The starting design is a 63-residue minibinder that rests its first and third helices against a largely helical surface of its target, a DNA-binding domain-containing protein from Acinetobacter.

Target sequence: MNQIQKSFQHTQQQFCNWIRHPHSDLASVYDHERMQVYRDLVFNNISSFINLVYPITRRLLLECQWQALLQDFVANSKCRSPYSNEIALEFREYYSHQAHPMFSQYPWLAELLQFEWLELYLDTLVIDQPVCVEPYQWQLKQAVWVLVYQYPVYEWTLNTQPNDIQLAPGVIMVWRDEIDQIRLERLSPLFGLLIEHLVEHGGAMQDTLYDLIVSILGDQPDDLVDNQLNELKSLLLKFDLVSISASK

Starting sequence: MFLELKSILGVPDDAQSHEILARAIEEAREEFAAEGRSPEQEIADFKRLVAKKFLRGFNIANS

A model of the two together, with the target as the first chain:
């Protein structure tokens, strides 16, 4: 039992090396027909997992383009393990550091890969509650991510067509609600900056948020600034993202 | 279904990991049922949901 398990683990490690370098000396060590079957199984497992993570990316590319990305990744990446739960991140990272021509052809591709990976990442993340040591009037109750995109990839579905893709810069916030569902809300650029401040500091005094609005928008009537604060307050309370105290 | 997903996800061959996968499959079936969806008619979406639930449970157990 243990000797068989150790031999199997060694053989799996050699399969990973052989998949990366099919013309290496390892290919001469193994029966070619048996090794070809095992190589196909490892490639299929990695590809099946990546296909689970990036369905919209696959749908928007030509199938030959998608298969070329999979083949290149499996052949040339420094994947630590073909069964790692980090394979999806390694796929995205491999291409984000390559000057691959497909990213010039599809300028939205990097943003879509990042967003589809992020959906998996946030669903799987163990989130610690924020610890706020400052007595802020506005205190964040949980982790929130503010994200900026040039393409509205967060709106795309399996029904999105390549001809419908257009540049449309946007800001969103993403969080995990009390039942662990990923929630997403579009933000104005102003609200994105204000919420980023809350995220960076764990909270803020209301006067700090007021001053930020004035700093960003320039000279404004006081009632317009107060309206922006009230809208931000309503938004964050609606989703139970802040607690707000009446400080003296 | 279990054996296929065990292979795709690289689920370790121990009782705890198998239980996490089995629970992930059950929870995904419950979620599809609550939405009026059939795993057999939407197999790719179902497998994606199982993968998310397994990875979350696995990360919790090993954190």
């Amino acid at each position: 039992m243990n000797q068989i398990q150790k031999s199997f683990q060694h053989t799996q490690q050699q399969f990973c090396n052989w998949i990366r370098h099919p013309h290496s000396d390892l290919a001469s060590v193994y029966d070619h027909e048996r090794m070809q079957v095992y190589r196909d199984l490892v490639f299929n497992n990695i590809s099946s997992f990546i296909n689970l993570v990036y369905p919209i990316t696959r749908r928007l590319l030509l199938e030959c383009q998608w298969q070329a990305l999979l083949q290149d990744f499996v052949a040339n990446s420094k994947c630590r393990s073909p069964y790692s739960n980090e394979i999806a991140l390694e796929f995205r990272e491999y291409y984000s550091h390559q000057a691959h021509p497909m990213f010039s052809q599809y300028p939205w591709l990097a943003e879509l890969l990042q967003f589809e990976w992020l959906e998996l990442y946030l669903d799987t993340l163990v989130i610690d509650q924020p610890v706020c040591v400052e007595p802020y009037q506005w205190q964040l109750k949980q982790a929130v991510w503010v994200l900026v995109y040039q393409y509205p990839v967060y709106e795309w579905t399996l029904n999105t067509q390549p001809n419908d893709i257009q540049l449309a810069p946007g800001v969103i916030m993403v969080w995990r609600d009390e039942i662990d569902q990923i929630r997403l809300e579009r933000l104005s650029p102003l609200f994105g900056l204000l919420i980023e401040h809350l995220v960076e500091h764990g909270g803020a005094m209301q006067d700090t948020l007021y001053d930020l609005i004035v700093s960003i928008l320039g000279d404004q009537p006081d009632d317009l600034v107060d309206n922006q604060l009230n809208e931000l307050k309503s938004l964050l309370l609606k989703f139970d993202l802040v607690s707000i105290s009446a400080s003296k | 279904m279990f054996l296929e997903l065990k292979s795709i996800l690289g689920v370790p061959d121990d009782a705890q990991s198998h239980e996490i996968l089995a629970r992930a499959i059950e929870e995904a079936r419950e979620e599809f049922a609550a939405e009026g969806r059939s795993p057999e008619q939407e197999i790719a979406d179902f497998k994606r949901l199982v993968a998310k639930k397994f990875l979350r449970g696995f990360n919790i157990a090993n954190s």

All structures and effects on binding described here are computed, not measured in the laboratory.

In binder helix 1, Ser7 hydrogen-bonds to target Asn45, while Ile8 and Leu9 lie against target Phe49. In helix 3, Leu55 also meets that ring, Asn59 hydrogen-bonds to target Asn85 and Thr124, and Arg48, Lys52 and Arg56 form salt bridges. Each candidate carries one change from the reference, the best design up to that point.

The first candidate carries Arg56Gln, replacing an arginine that pairs with target Asp123 and Asp180 and hydrogen-bonds to their backbones. It is expected to be a weaker binder. No reliable pose emerges, but neutral glutamine cannot form salt bridges, a likely cause.

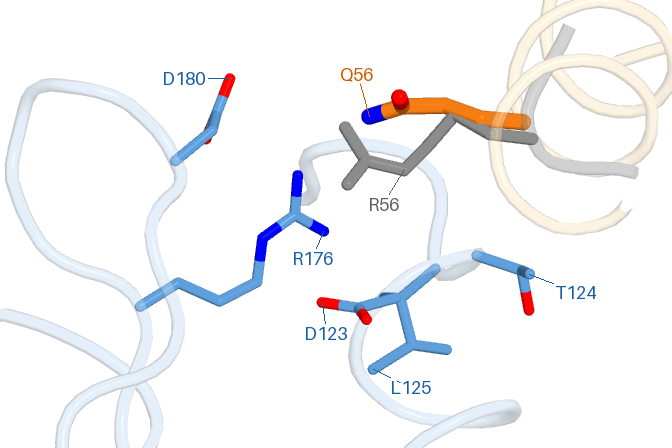
Arg56Gln near target Asp123, Arg176 and Asp180, with the old side chain gray, the new one orange and target residues blue. Each close-up shows one of several predicted models, with close polar atoms joined by dashes; only those that persist from model to model count as bonds in the text.

Leu55Asn alters the leucine lying against target Phe49, Asn85 and Thr124. The candidate ranks lower. Its placement is uncertain, and a small polar amide is probably a poor partner for the target's aromatic ring.

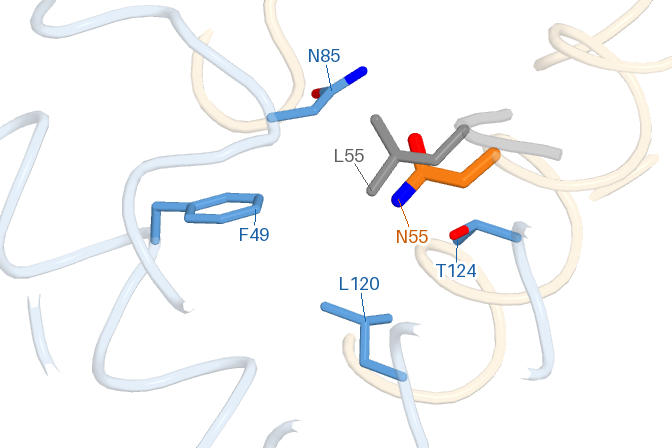
Leu55Asn with target Phe49, Asn85, Leu120 and Thr124.

Ala51Gly removes a helix 3 methyl group that only grazes target Leu52. This is predicted to diminish binding. The complex cannot be modelled with confidence; glycine may loosen the helix as well as giving up a little nonpolar surface.

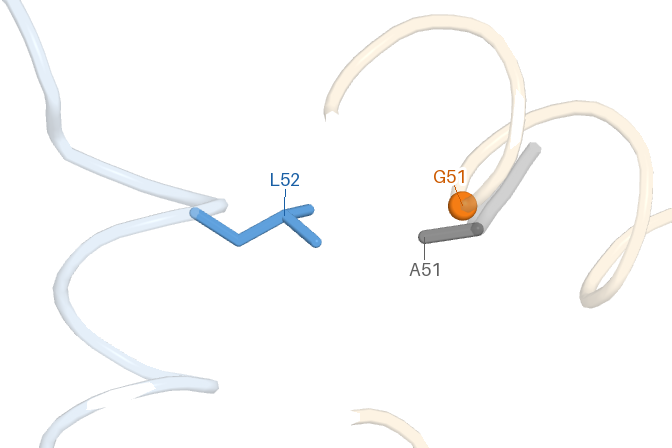
Ala51Gly beside target Leu52.

Ala44Phe changes another helix 3 alanine in marginal contact with target Leu52. The candidate ranks far higher and becomes the reference. The ring lies across target Asn51, Leu52 and Pro55, probably burying surface that alanine leaves open. Elsewhere, binder Leu9 gains a backbone hydrogen bond to target Ser84, while binder Arg48 and Arg56 lose their packing against target Val53 and Arg176, respectively.

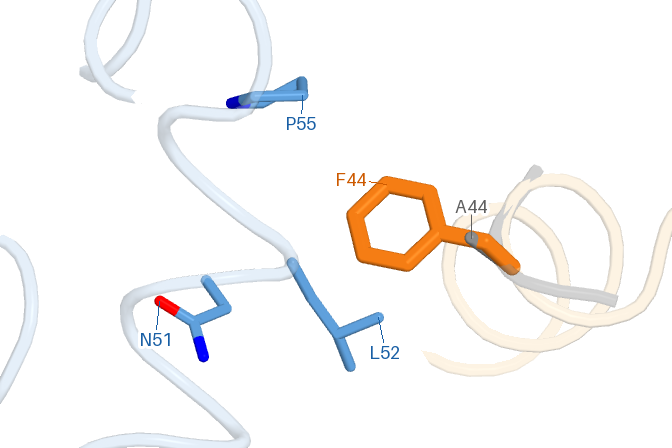
Ala44Phe with target Asn51, Leu52 and Pro55.

Arg48Asn, one helical turn along, replaces a side chain that hydrogen-bonds to the backbone of target Leu52 and Val53 and leans on Pro55. A much weaker binder is expected. The pose is unresolved, but asparagine is presumably too short to reach those backbone groups.

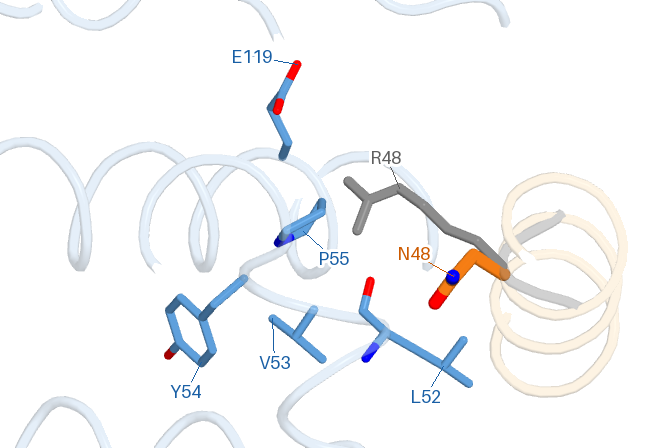
Arg48Asn laid onto the reference pose, near target Leu52, Val53, Pro55 and Glu119.

Phe44Gln exchanges the ring covering target Asn51, Leu52 and Pro55 for an amide. The candidate ranks lower. Glutamine merely brushes Leu52, and the bond from binder Leu9 to target Ser84 disappears, suggesting that this patch needs broad nonpolar cover.

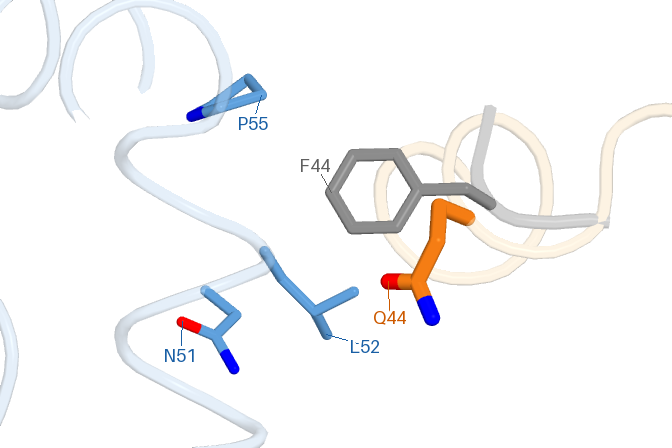
Phe44Gln with target Asn51, Leu52 and Pro55.

Gly10Leu adds a side chain in the loop after helix 1, where glycine skims target Tyr83 and Ser84. Predicted binding is essentially unchanged, and the reference stays. Leucine meets target Pro82, and binder Arg56 regains contact with target Arg176. The added packing may be offset by the loss of glycine's flexibility.

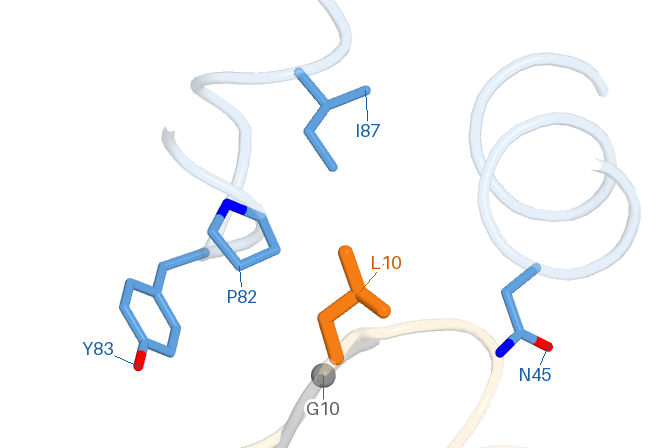
Gly10Leu near target Asn45, Pro82, Tyr83 and Ile87.

Leu55Arg puts a charge where leucine now sits among target Phe49, Asn85, Leu120 and Thr124. The change is predicted to diminish binding sharply. Arginine gains a hydrogen bond to Asn85 but loses Leu120, and that bond probably cannot repay the cost of moving a charge from water into a partly hydrophobic site.

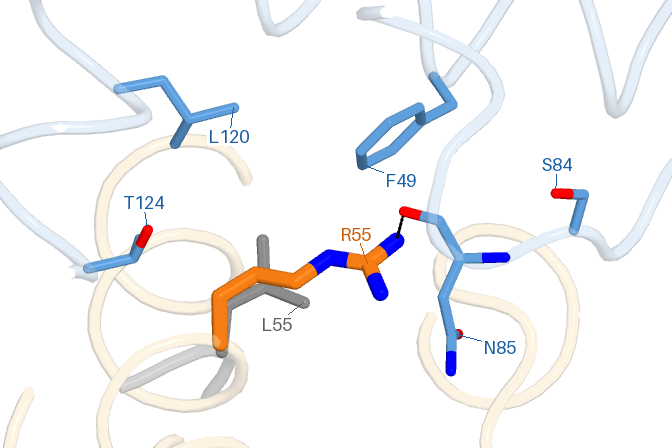
Leu55Arg among target Phe49, Asn85, Leu120 and Thr124.

Ser7Gly removes the side chain of the serine that hydrogen-bonds to target Asn45. This candidate is expected to be a stronger binder and is carried forward. Glycine bonds to the same asparagine through its backbone, so the hydroxyl seems dispensable, although the contacts do not explain the gain.

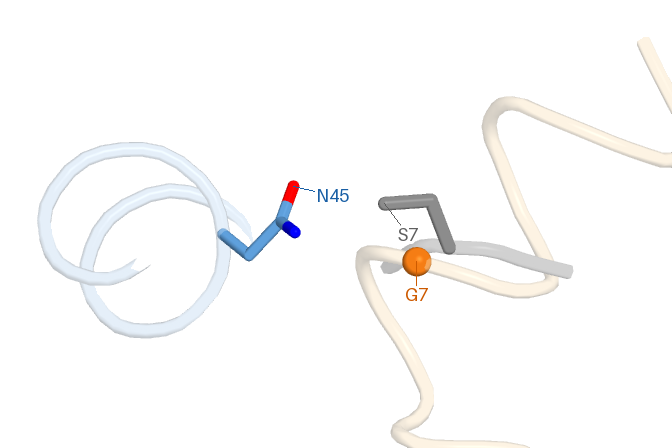
Ser7Gly beside target Asn45.

Phe58Asn replaces a helix 3 ring resting on target Tyr83. The candidate ranks about level with the reference and is not kept. Asparagine makes no lasting target contact, which suggests that this aromatic pairing contributes little.

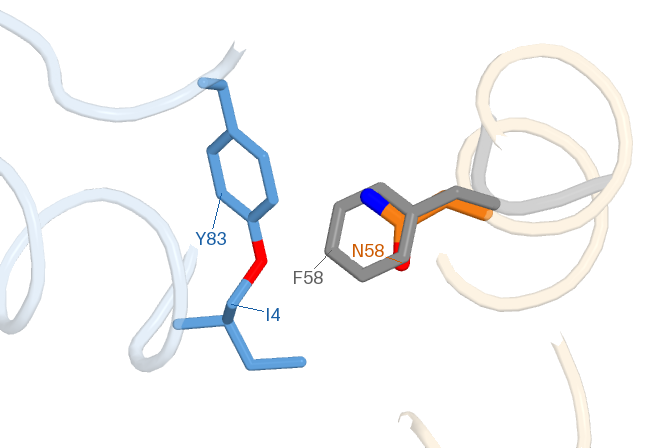
Phe58Asn near target Ile4 and Tyr83.

Phe44Met substitutes a flexible nonpolar chain for the ring on target Asn51, Leu52 and Pro55. It ranks far lower. Methionine keeps Asn51 and Leu52 but misses Pro55, while binder Lys47 picks up contact with target Leu52. Hydrophobicity alone appears insufficient, perhaps because a flat aromatic face fits especially well against proline.

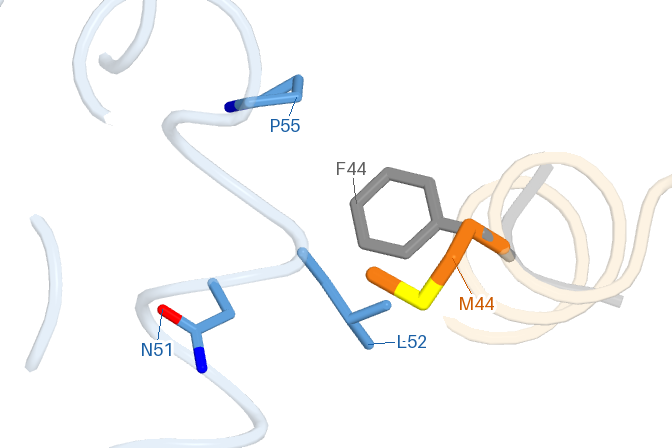
Phe44Met with target Asn51, Leu52 and Pro55.

Ile60Glu changes a residue late in helix 3 that scarcely reaches target Val126. Binding is predicted to stay much the same, so isoleucine remains. Glutamate settles against Val126 and binder Pro12 against target Tyr83, but these contacts seem too peripheral to matter.

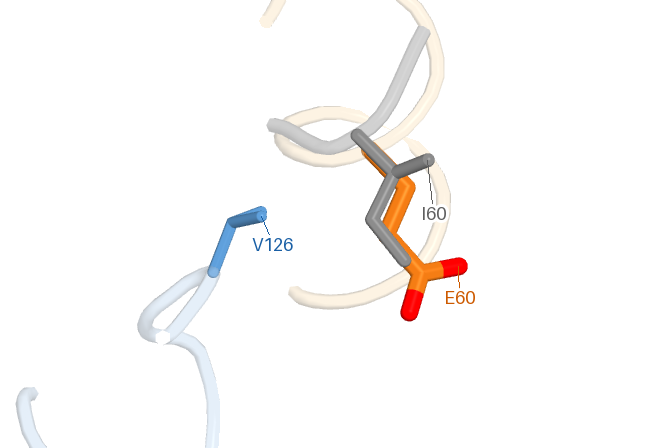
Ile60Glu beside target Val126.

Ile8Leu swaps in an isomer of the residue that contacts target Ser48 and Phe49 and, in the current reference, makes a backbone hydrogen bond to target Ser84. The result is expected to be a far weaker binder. Leucine retains only Ser48, and binder Gly7 loses its bond to target Asn45. Moving the side chain's branch point apparently spoils the fit of helix 1.

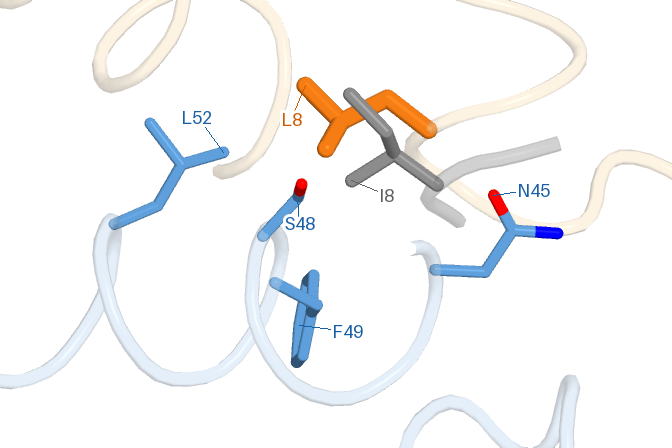
Ile8Leu with target Asn45, Ser48, Phe49 and Leu52.

Ala51Met lengthens the side chain that lightly touches target Leu52. The change is predicted to boost binding and enters the reference. Methionine reaches target Phe49, Leu52, Val53 and Leu120, probably filling a hydrophobic hollow that neither alanine nor glycine can occupy.

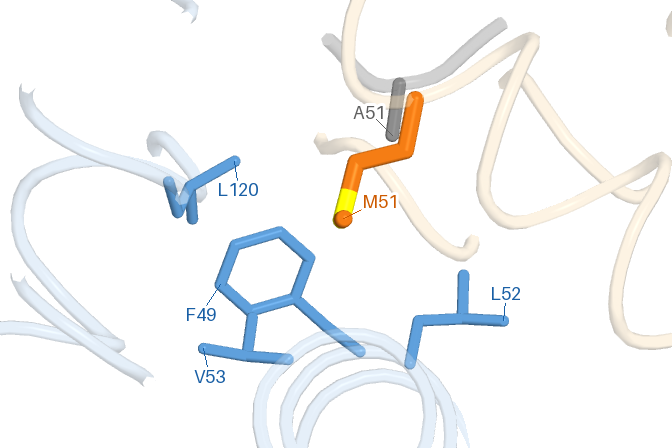
Ala51Met among target Phe49, Leu52, Val53 and Leu120.

Phe44Arg places a long, charged side chain where the ring meets target Asn51, Leu52 and Pro55. The candidate ranks much lower. Arginine makes only glancing contact with target Leu52, Pro55 and Leu158. As with glutamine and methionine, the loss of close aromatic packing is the likely cause.

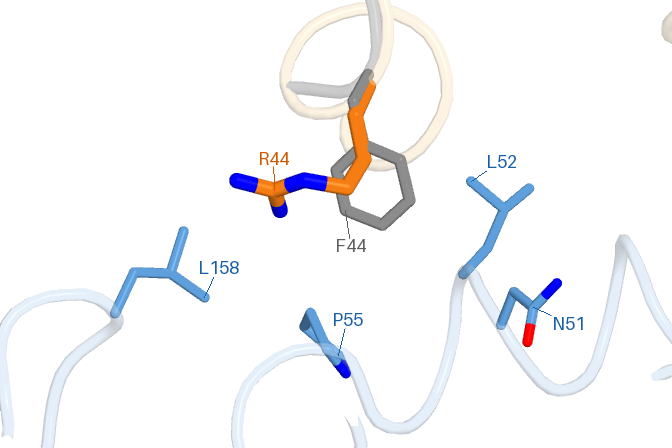
Phe44Arg near target Asn51, Leu52, Pro55 and Leu158.

Arg56Tyr replaces the arginine that bridges target Asp123 and Asp180 and lies along Thr124. Weaker binding is expected. Tyrosine keeps only Thr124; elsewhere, binder Lys52 forms a salt bridge with target Asp123, and binder Ser63 leaves target Val126. Together with the glutamine variant, this suggests that the aspartates favor a positive charge at this particular position.

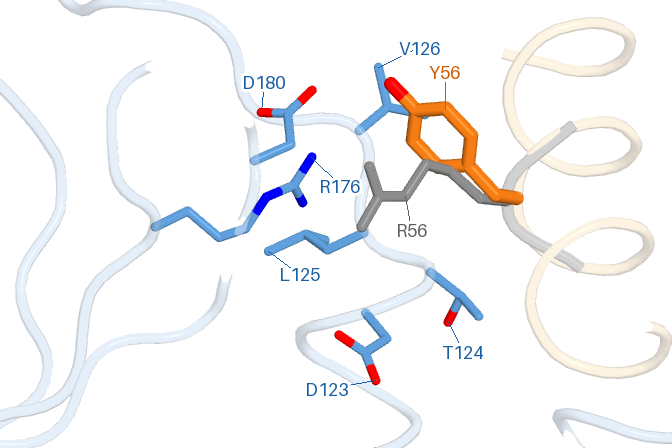
Arg56Tyr with target Asp123, Thr124, Arg176 and Asp180.

Leu55Tyr introduces an aromatic ring where leucine contacts target Phe49, Asn85, Leu120 and Thr124. This is predicted to diminish binding. Like arginine, tyrosine loses Leu120 while keeping the other partners, so the site appears to suit a compact aliphatic group better than a bulky or polar one.

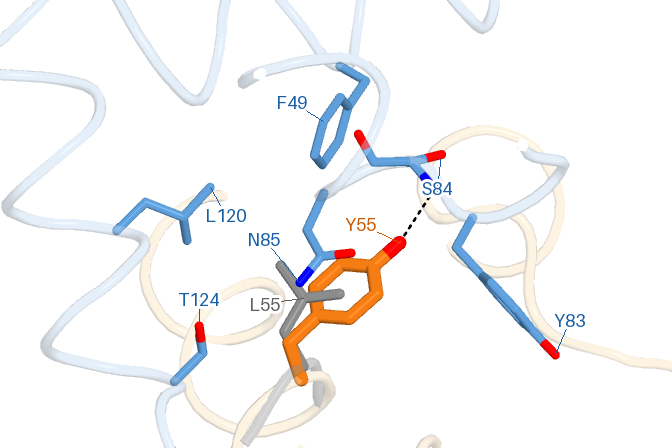
Leu55Tyr among target Phe49, Asn85, Leu120 and Thr124.

Arg48Asp reverses the charge of the residue that bonds to the backbone of target Leu52 and Val53 and rests on Pro55. The candidate ranks far lower. No dependable pose is obtained. Aspartate is short, like asparagine, and cannot donate hydrogen bonds to backbone carbonyls; nearby target Glu119 may also repel it.

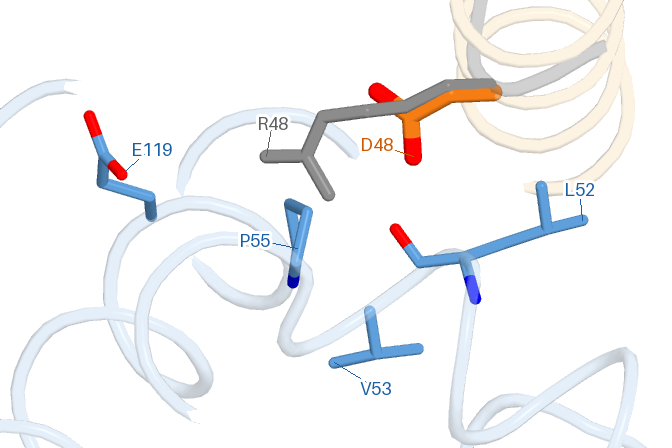
Arg48Asp laid onto the reference pose, near target Leu52, Val53, Pro55 and Glu119.

The best design overall combines Ser7Gly, Ala44Phe and Ala51Met. It ranks far higher than the starting design, and its interface is predicted with confidence.

Final sequence: MFLELKGILGVPDDAQSHEILARAIEEAREEFAAEGRSPEQEIFDFKRLVMKKFLRGFNIANS

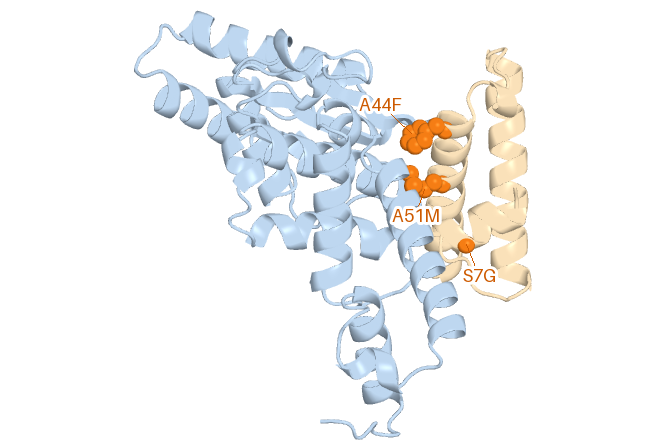
The final complex, with the target pale blue, the binder pale orange and the changes Ser7Gly, Ala44Phe and Ala51Met as orange spheres.

For this target, the predictions favor closely fitted nonpolar side chains flanked by arginines. Binder position 44 does best with an aromatic ring over target Asn51, Leu52 and Pro55. Around target Phe49, the preferred binder residues are a long, flexible methionine at 51, a compact leucine at 55 and a beta-branched isoleucine at 8, with positions 51 and 55 also reaching target Leu120. Binder Arg48 supplies the length to bond with the target backbone, Arg56 supplies the charge for target Asp123 and Asp180, and glycine is preferred to serine at 7.

The predictions disfavor polar or non-aromatic replacements at 44, polar or bulky ones at 55, short ones at 48, neutral ones at 56, glycine at 51 and even the conservative leucine at 8. The changes tried at binder positions 10, 58 and 60 make little difference to predicted binding.